Designing a minibinder against the reductase component of p-hydroxyphenylacetate 3-hydroxylase

The target, from Burkholderiales, possibly one domain of the full protein: MDLPTPAALRAALGRFATGVTIVTTQAPDGAPVGLTVNSFNSLSLQPPLVLWSLALTSRARGIFQTAAFRAIHVLAAGQQALAQRFASREGDRWAGVDWTPSAHGAPLLNGCAAVLECRQRRCYVEGDHVLFVEEVLRCQHHAAAAPLLYHAGRFEIMASRSA

The starting binder, 86 residues long: MKITKLDGYYEIEAKEEGLDFLFVYSPKANKLLSYVEQEENATEEEVREAAEKIIRRLFGEDVRFRMSARKNEDGSWFVSVKLLKR

A model of the two together, with the target as the first chain:
């Protein structure tokens, strides 16, 4: 059986438009950790579960596997720069970022369309990624905030509403 | 035992007593956190004893520390280790 090449698969997956998230947690020394993720999806309402995945080569892998709590931020349309910052391997991602800790120490970012405060329920190593299943302990959303989108390797926004 | 140095942290992969540990070690905080893969029937005592052996291999037989372990619903474990001054 001939499997798709990584390039062919990536091209096909790029046709699926997603939102953009930043997932955050606290390192063992209390430092904030975060990264931009577009593999987020819903999973269950009862119990309240969501999922996301992380490449095994990520420098944050061990931190996220060993952390019990995290926060998942659904980015608003105006937050492309923040998404790019947390996708970059360079510089101090946290310098100048406005955040406060959750009750469990995960950084909470301001201005997002939604925030999900989560406890790691389980992780699975599958192929070249770890899949996280998260239990949502708390959530907030802001219905007026348009989401930031990702499609075909580009950040996008929704068209203005019709009059 | 496999140790990978990252920016400010170490990832330590170790197997002890049939249990697979991933530690993240912060020297600045004198703290290790660990995720332990699901193992059918592992008890808290077995997890703590295995983790203790790994800690003593890493930091010496005389190292002082506090440890807590919590079993997750799927049978995996979170372990927290705080290294103490002598």
């Amino acid at each position: 059986m001939d499997l798709p090449t990584p390039a062919a698969l990536r091209a096909a997956l790029g046709r699926f438009a997603t939102g953009v998230t930043i997932v955050t947690t606290q390192a063992p020394d209390g430092a904030p950790v975060g990264l931009t993720v577009n593999s987020f999806n819903s999973l269950s309402l009862q119990p309240p579960l969501v999922l996301w995945s992380l490449a095994l080569t990520s420098r944050a892998r061990g931190i996220f596997q060993t952390a019990a709590f995290r926060a998942i931020h659904v980015l608003a349309a105006g937050q492309q720069a923040l998404a790019q910052r947390f996708a970059s391997r360079e510089g101090d991602r946290w310098a100048g970022v406005d955040w406060t800790p959750s009750a469990h120490g995960a950084p909470l970012l301001n201005g997002c369309a939604a925030v999900l405060e989560c406890r790691q329920r389980r992780c699975y190593v599958e192929g070249d990624h770890v899949l996280f299943v998260e239990e949502v302990l708390r959530c907030q959303h802001h219905a007026a905030a348009a989401p930031l989108l990702y499609h075909a390797g580009r950040f996008e926004i929704m068209a203005s509403r019709s009059a | 035992m496999k140790i990978t140095k990252l920016d400010g942290y170490y990832e330590i992969e170790a197997k002890e007593e049939g249990l697979d540990f991933l530690f993240v070690y912060s020297p600045k905080a004198n703290k290790l956190l660990s995720y332990v893969e699901q193992e059918e029937n592992a008890t808290e005592e077995e997890v703590r004893e295995a983790a203790e052996k790994i800690i003593r291999r890493l930091f010496g037989e005389d190292v002082r520390f506090r440890m807590s372990a919590r079993k997750n619903e799927d049978g995996s474990w979170f372990v927290s280790v705080k290294l103490l001054k002598r």

The site centers on a target helix carrying R61, G62, I63, Q65 and T66, followed by A67 and A68. On one side lie A27, P28 and D29, and on the other a strand running from Q120 to C123. The binder covers this surface mostly with side chains from its own strands.

All structures and binding effects here come from computation, and none from measurement. Each mutant is compared with the parent, the best design up to that point. Mutations are always in the binder.

What does K31R do on a strand beside the target's P28? Result: predicted binding is essentially unchanged. Lysine only grazes the proline, and arginine does likewise. Both are long, flexible and positively charged, so the swap alters little.

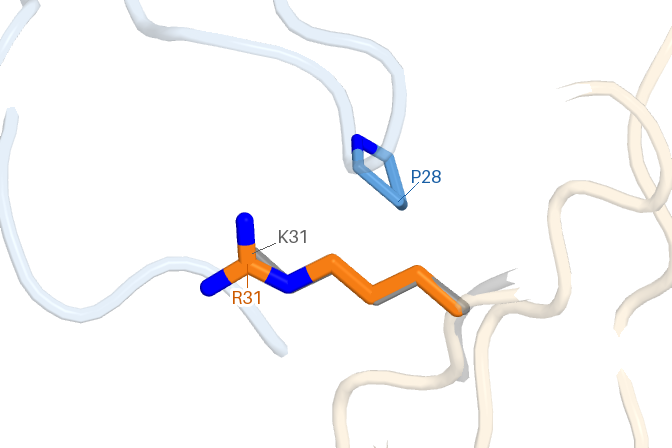
K31R beside the target's P28, with the old side chain in gray, the new one in orange and target residues in blue. Only one of the repeated predictions is pictured each time, with dashes for its possible hydrogen bonds; the text goes by what most predictions agree on, which may be fewer bonds.

How does L33Y fare, two positions along that strand? Result: predicted affinity falls sharply. The binder's L33 rests against the target's P28, whereas the tyrosine mutant cannot be placed reliably on the target. Aromatic rings often stack well on proline, but this one may be too bulky for the space.

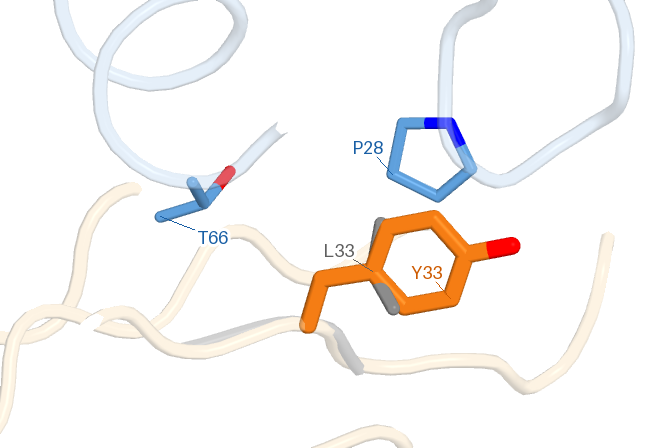
L33Y with the target's P28 and T66.

What about adding a hydroxyl with F78Y? Result: the mutant comes out about level in the prediction. The binder's F78 lies against the target's T66, A67, A68 and Q120. Tyrosine keeps T66 and A68, gives up A67 and hydrogen-bonds to Q120, apparently an even trade of packing for a polar contact.

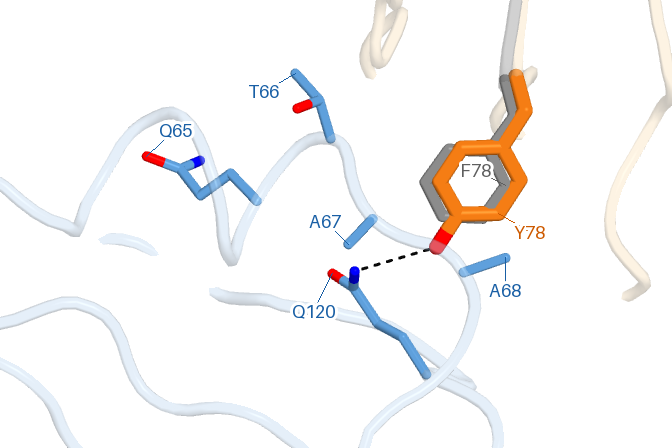
F78Y with the target's T66, A67, A68 and Q120.

What happens when Y35G removes a whole side chain? Result: the modelled interaction gets weaker. The binder's Y35 reaches from its strand to the target's C123, while glycine only brushes T66. The lost packing is a likely cause, though glycine can also loosen a strand.

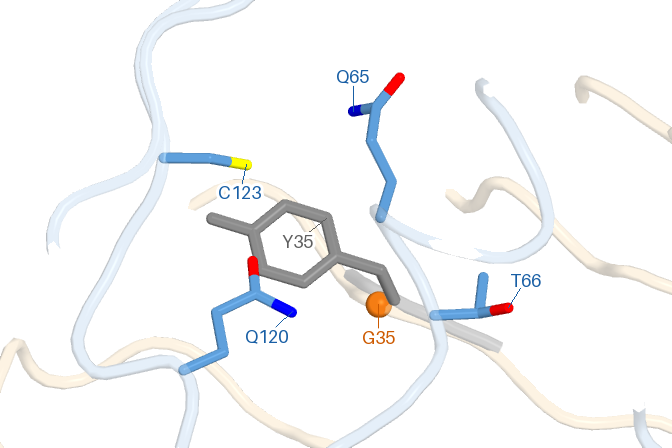
Y35G with the target's Q65, T66, Q120 and C123.

How does a pair of histidines, L22H/Y35H, compare? Result: this mutant is expected to be a weaker binder. L22 sits against the target's Q65 and T66, and Y35 against C123, but the more polar histidines make only glancing contacts. Elsewhere, the binder's E11 loses its packing on G62, and F78 its packing on A67. The interface looks looser, though neither mutation can be singled out.

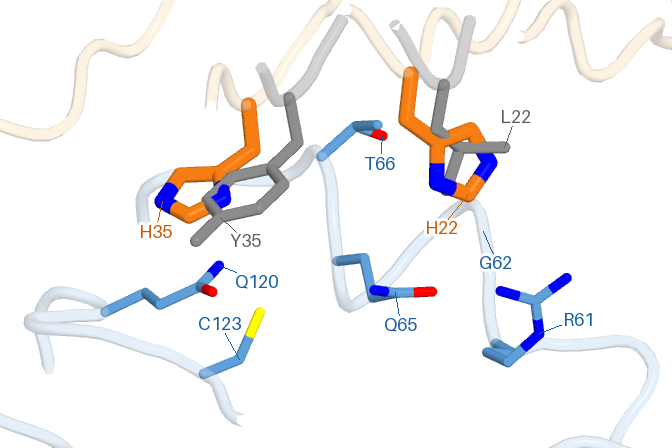
L22H/Y35H with the target's R61, G62, Q65, T66, Q120 and C123.

What does R70F/F78K do by moving an aromatic ring and a positive charge between strands? Result: predicted affinity stays about where it is. R70 skims the target's A68, and phenylalanine there finds no lasting contact. K78 keeps only T66 from the patch that F78 covers. The contacts do not explain why this costs so little, but in this pairing the ring at 78 is dispensable.

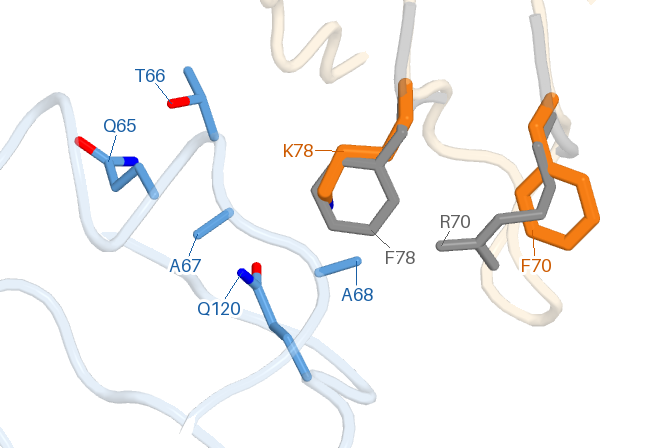
R70F/F78K with the target's T66, A67, A68 and Q120.

What does a larger ring, Y9W, bring? Result: predicted binding is much the same. The binder's Y9 lies against the target's A27, P28, D29 and I63 and hydrogen-bonds to D29. Tryptophan retains only I63. That shared hydrophobic contact may be the important part, but the parent keeps its tyrosine.

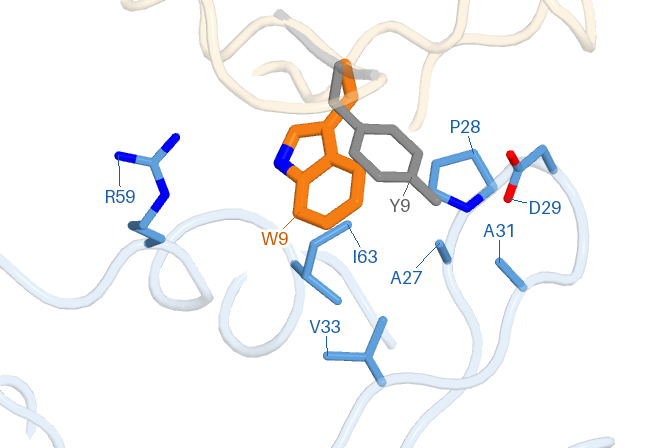
Y9W with target residues including A27, P28, D29 and I63.

How do the branched hydrophobic residues of K31I/R70V fare? Result: the mutant comes out far behind in the prediction. K31 and R70 make only light contact with the target's P28 and A68, respectively, yet the mutant has no dependable binding position. Both mutations remove a positive charge, and this pair alone cannot show which matters.

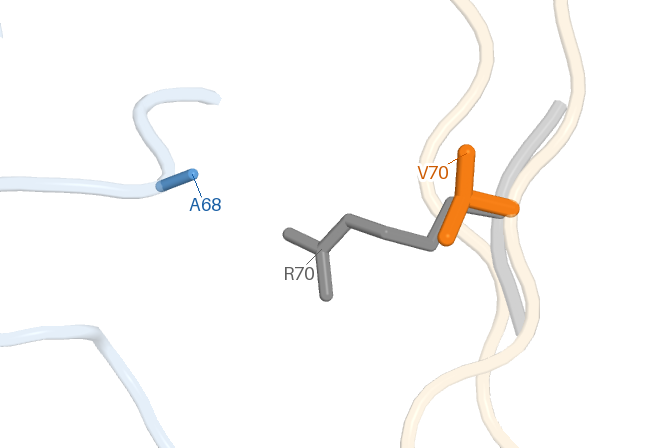
R70V near the target's A68, with the mutant laid onto the parent's pose.

What does K31V do alone? Result: predicted binding is greatly reduced. Again the model cannot settle on a complex, and lysine's faint contact with the target's P28 hardly explains that. Since arginine is tolerated, position 31 may need length or positive charge, perhaps because the target's acidic D29 is next to that proline.

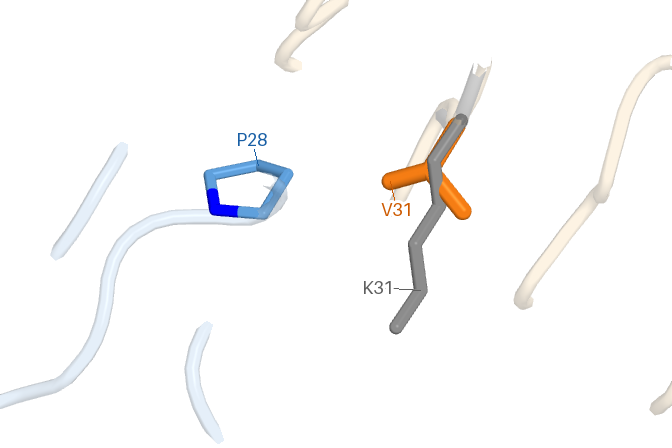
K31V near the target's P28, with the mutant laid onto the parent's pose.

And Y35I/E73Y, which changes a strand and a loop together? Result: predicted affinity falls. In the parent, Y35 contacts the target's C123 and E73 just reaches R121. The mutant's placement is too uncertain to read new contacts from. Isoleucine, branched close to the backbone, may fit poorly at 35, but the loop mutation could equally be responsible.

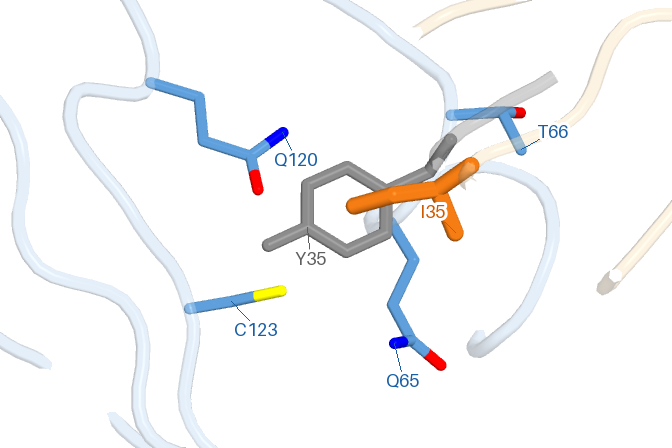
Y35I with the target's Q65, T66, Q120 and C123.

What is the effect of R70I by itself? Result: the modelled interaction is about as strong as before. Arginine's slight contact with the target's A68 disappears, as does the packing of the binder's E11 on G62. Position 70 seems peripheral, which points toward position 31 as the likelier trouble in K31I/R70V.

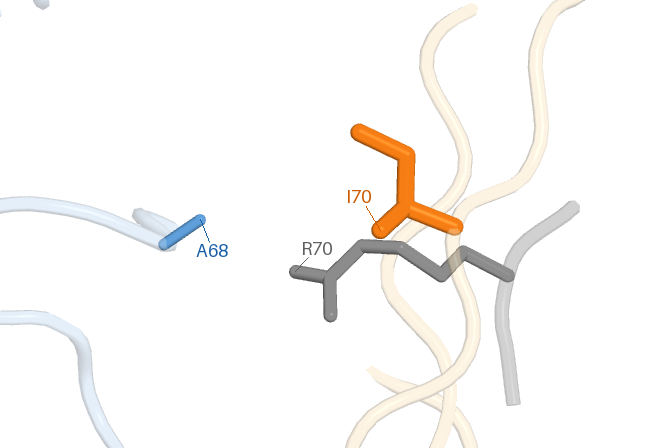
R70I near the target's A68.

How does L33F, a ring without the hydroxyl, compare? Result: it comes out behind in the prediction, though less severely than L33Y. Leucine's contact with the target's P28 again gives way to an uncertain binding position. Together, the two mutants suggest that a rigid aromatic ring fits badly here.

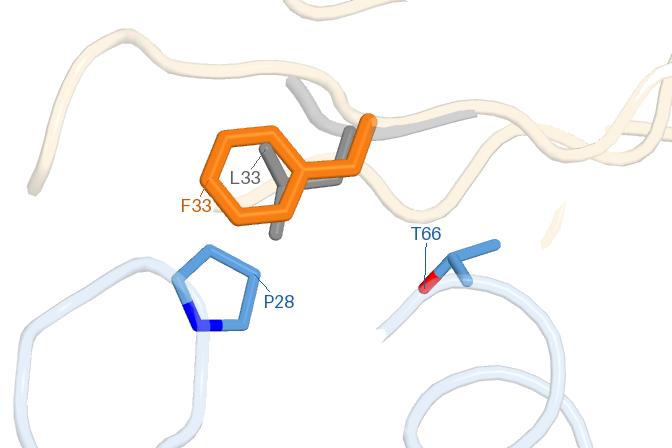
L33F with the target's P28 and T66.

What follows from trimming a strand residue with V24A? Result: a weaker binder is expected. V24 nestles among the target's P28, G62, I63 and T66, and alanine reaches only T66. The binder's S26 picks up a contact with P28, but this apparently does not replace the valine's fit against the helix.

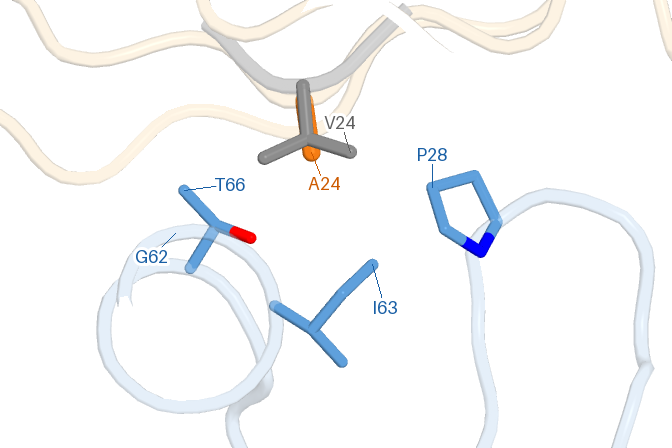
V24A with the target's P28, G62, I63 and T66.

What about trimming a different strand residue with S34G? Result: predicted affinity rises sharply. Serine and glycine both just brush the target's T66, so direct contacts do not explain the gain. Glycine may let the strand settle differently, since the binder's neighboring Y35 now lies against Q65 and T66 as well as C123. The S34G mutant becomes the parent.

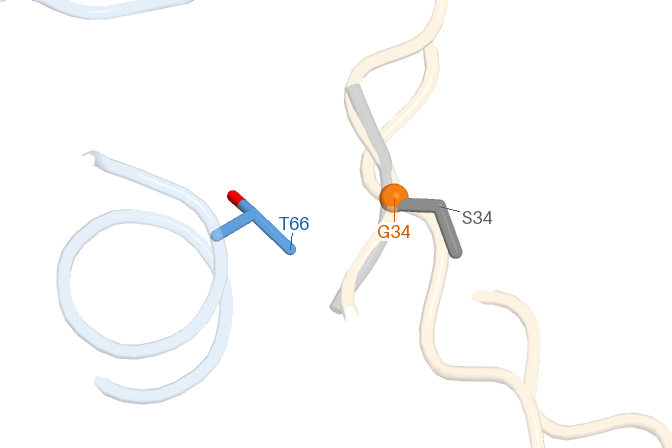
S34G near the target's T66.

How does L33Q/Y35L fare, on either side of that glycine? Result: the modelled interaction gets stronger. Q33 keeps leucine's contact with the target's P28, adds packing on T66, and hydrogen-bonds to T66 and the backbone of I63. Its slim chain and amide tip plausibly suit a spot that is partly nonpolar and partly polar.

L35 holds on to Q65 and T66 but gives up C123. The binder also loses E11's packing on G62 and E13's salt bridge with R61. The new hydrogen bonds are an appealing explanation for the net gain, but neither mutation is tested alone. Both are carried forward.

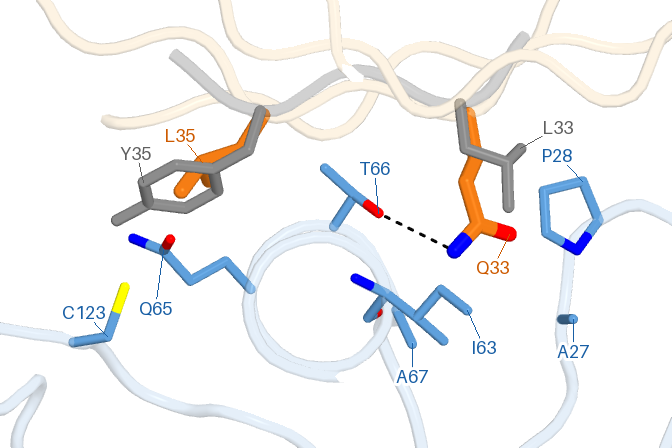
L33Q/Y35L with target residues including P28, I63, Q65, T66 and C123.

What does another amide, V24N, do nearby? Result: predicted binding is sharply reduced. In this parent, V24 touches the target's P28, G62 and I63, while the asparagine mutant finds no reliable placement. Asparagine is close to valine in size, but burying its polar end on this nonpolar patch is probably costly. Taken with V24A, this suggests that the position needs both bulk and hydrophobicity.

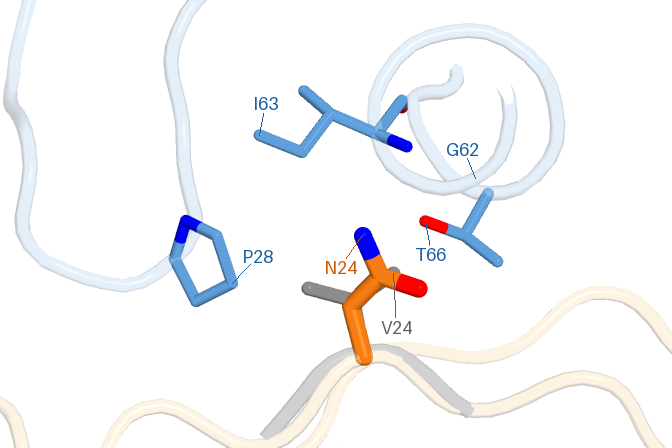
V24N with the target's P28, G62, I63 and T66, with the mutant laid onto the parent's pose.

What happens when G8K adds a side chain to a loop? Result: the mutant comes out ahead in the prediction. Glycine has no lasting contact with the target, whereas lysine forms a salt bridge with its D29. The gain likely comes from pairing opposite charges at the edge of the site. G8K is kept.

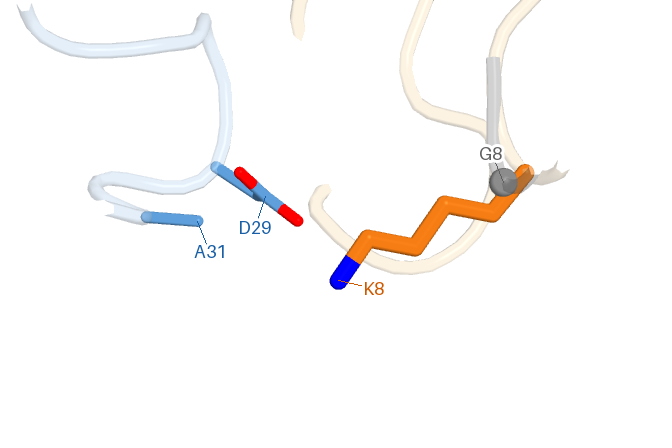
G8K with the target's D29 and A31.

The best design overall is G8K/L33Q/S34G/Y35L. It is expected to be a much stronger binder than the starting design, and its interface is modelled with confidence.

Its sequence: MKITKLDKYYEIEAKEEGLDFLFVYSPKANKLQGLVEQEENATEEEVREAAEKIIRRLFGEDVRFRMSARKNEDGSWFVSVKLLKR

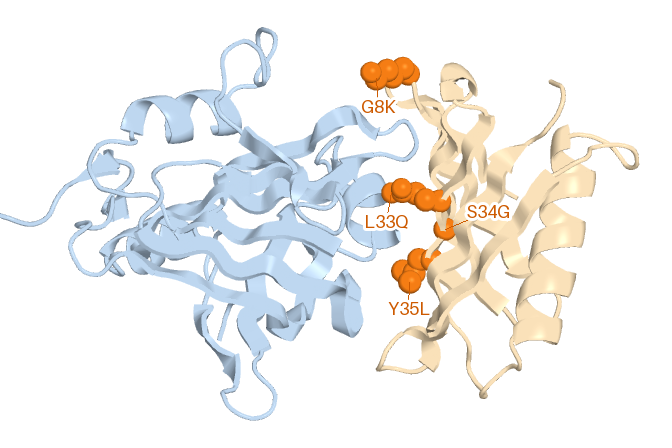
The whole final complex, with the target in pale blue, the binder in pale orange and the side chains that differ from the start as orange spheres.

So what does this target want from a binder? At the center, the predictions favor a compact hydrophobic residue, V24, against the target's P28, G62, I63 and T66. Beside it they favor glycine at 34, along with Q33 for hydrogen bonds to the helix and L35 for packing on Q65 and T66, the last two supported only as a pair. The binder's L22 covers Q65 and T66 too. Y9 and F78 add broad contacts but seem more forgiving, accepting tryptophan and tyrosine respectively.

Around the rim, the predictions favor complementary charge: lysine at 8 for the target's D29, and lysine or arginine at 31 near P28. The final model also pairs the binder's E11 with R61 and D74 with R122, and its N72 hydrogen-bonds to the backbone of Q120 and R121, though none of these is tested by mutation. The binder's E73 sits close to the target's E135, a possible repulsion that remains.

The predictions argue against aromatic rings at 33, alanine or asparagine at 24, valine and probably isoleucine at 31, and glycine at 35. The pairs L22H/Y35H and Y35I/E73Y are also disfavored, while changes at 70 appear to offer little.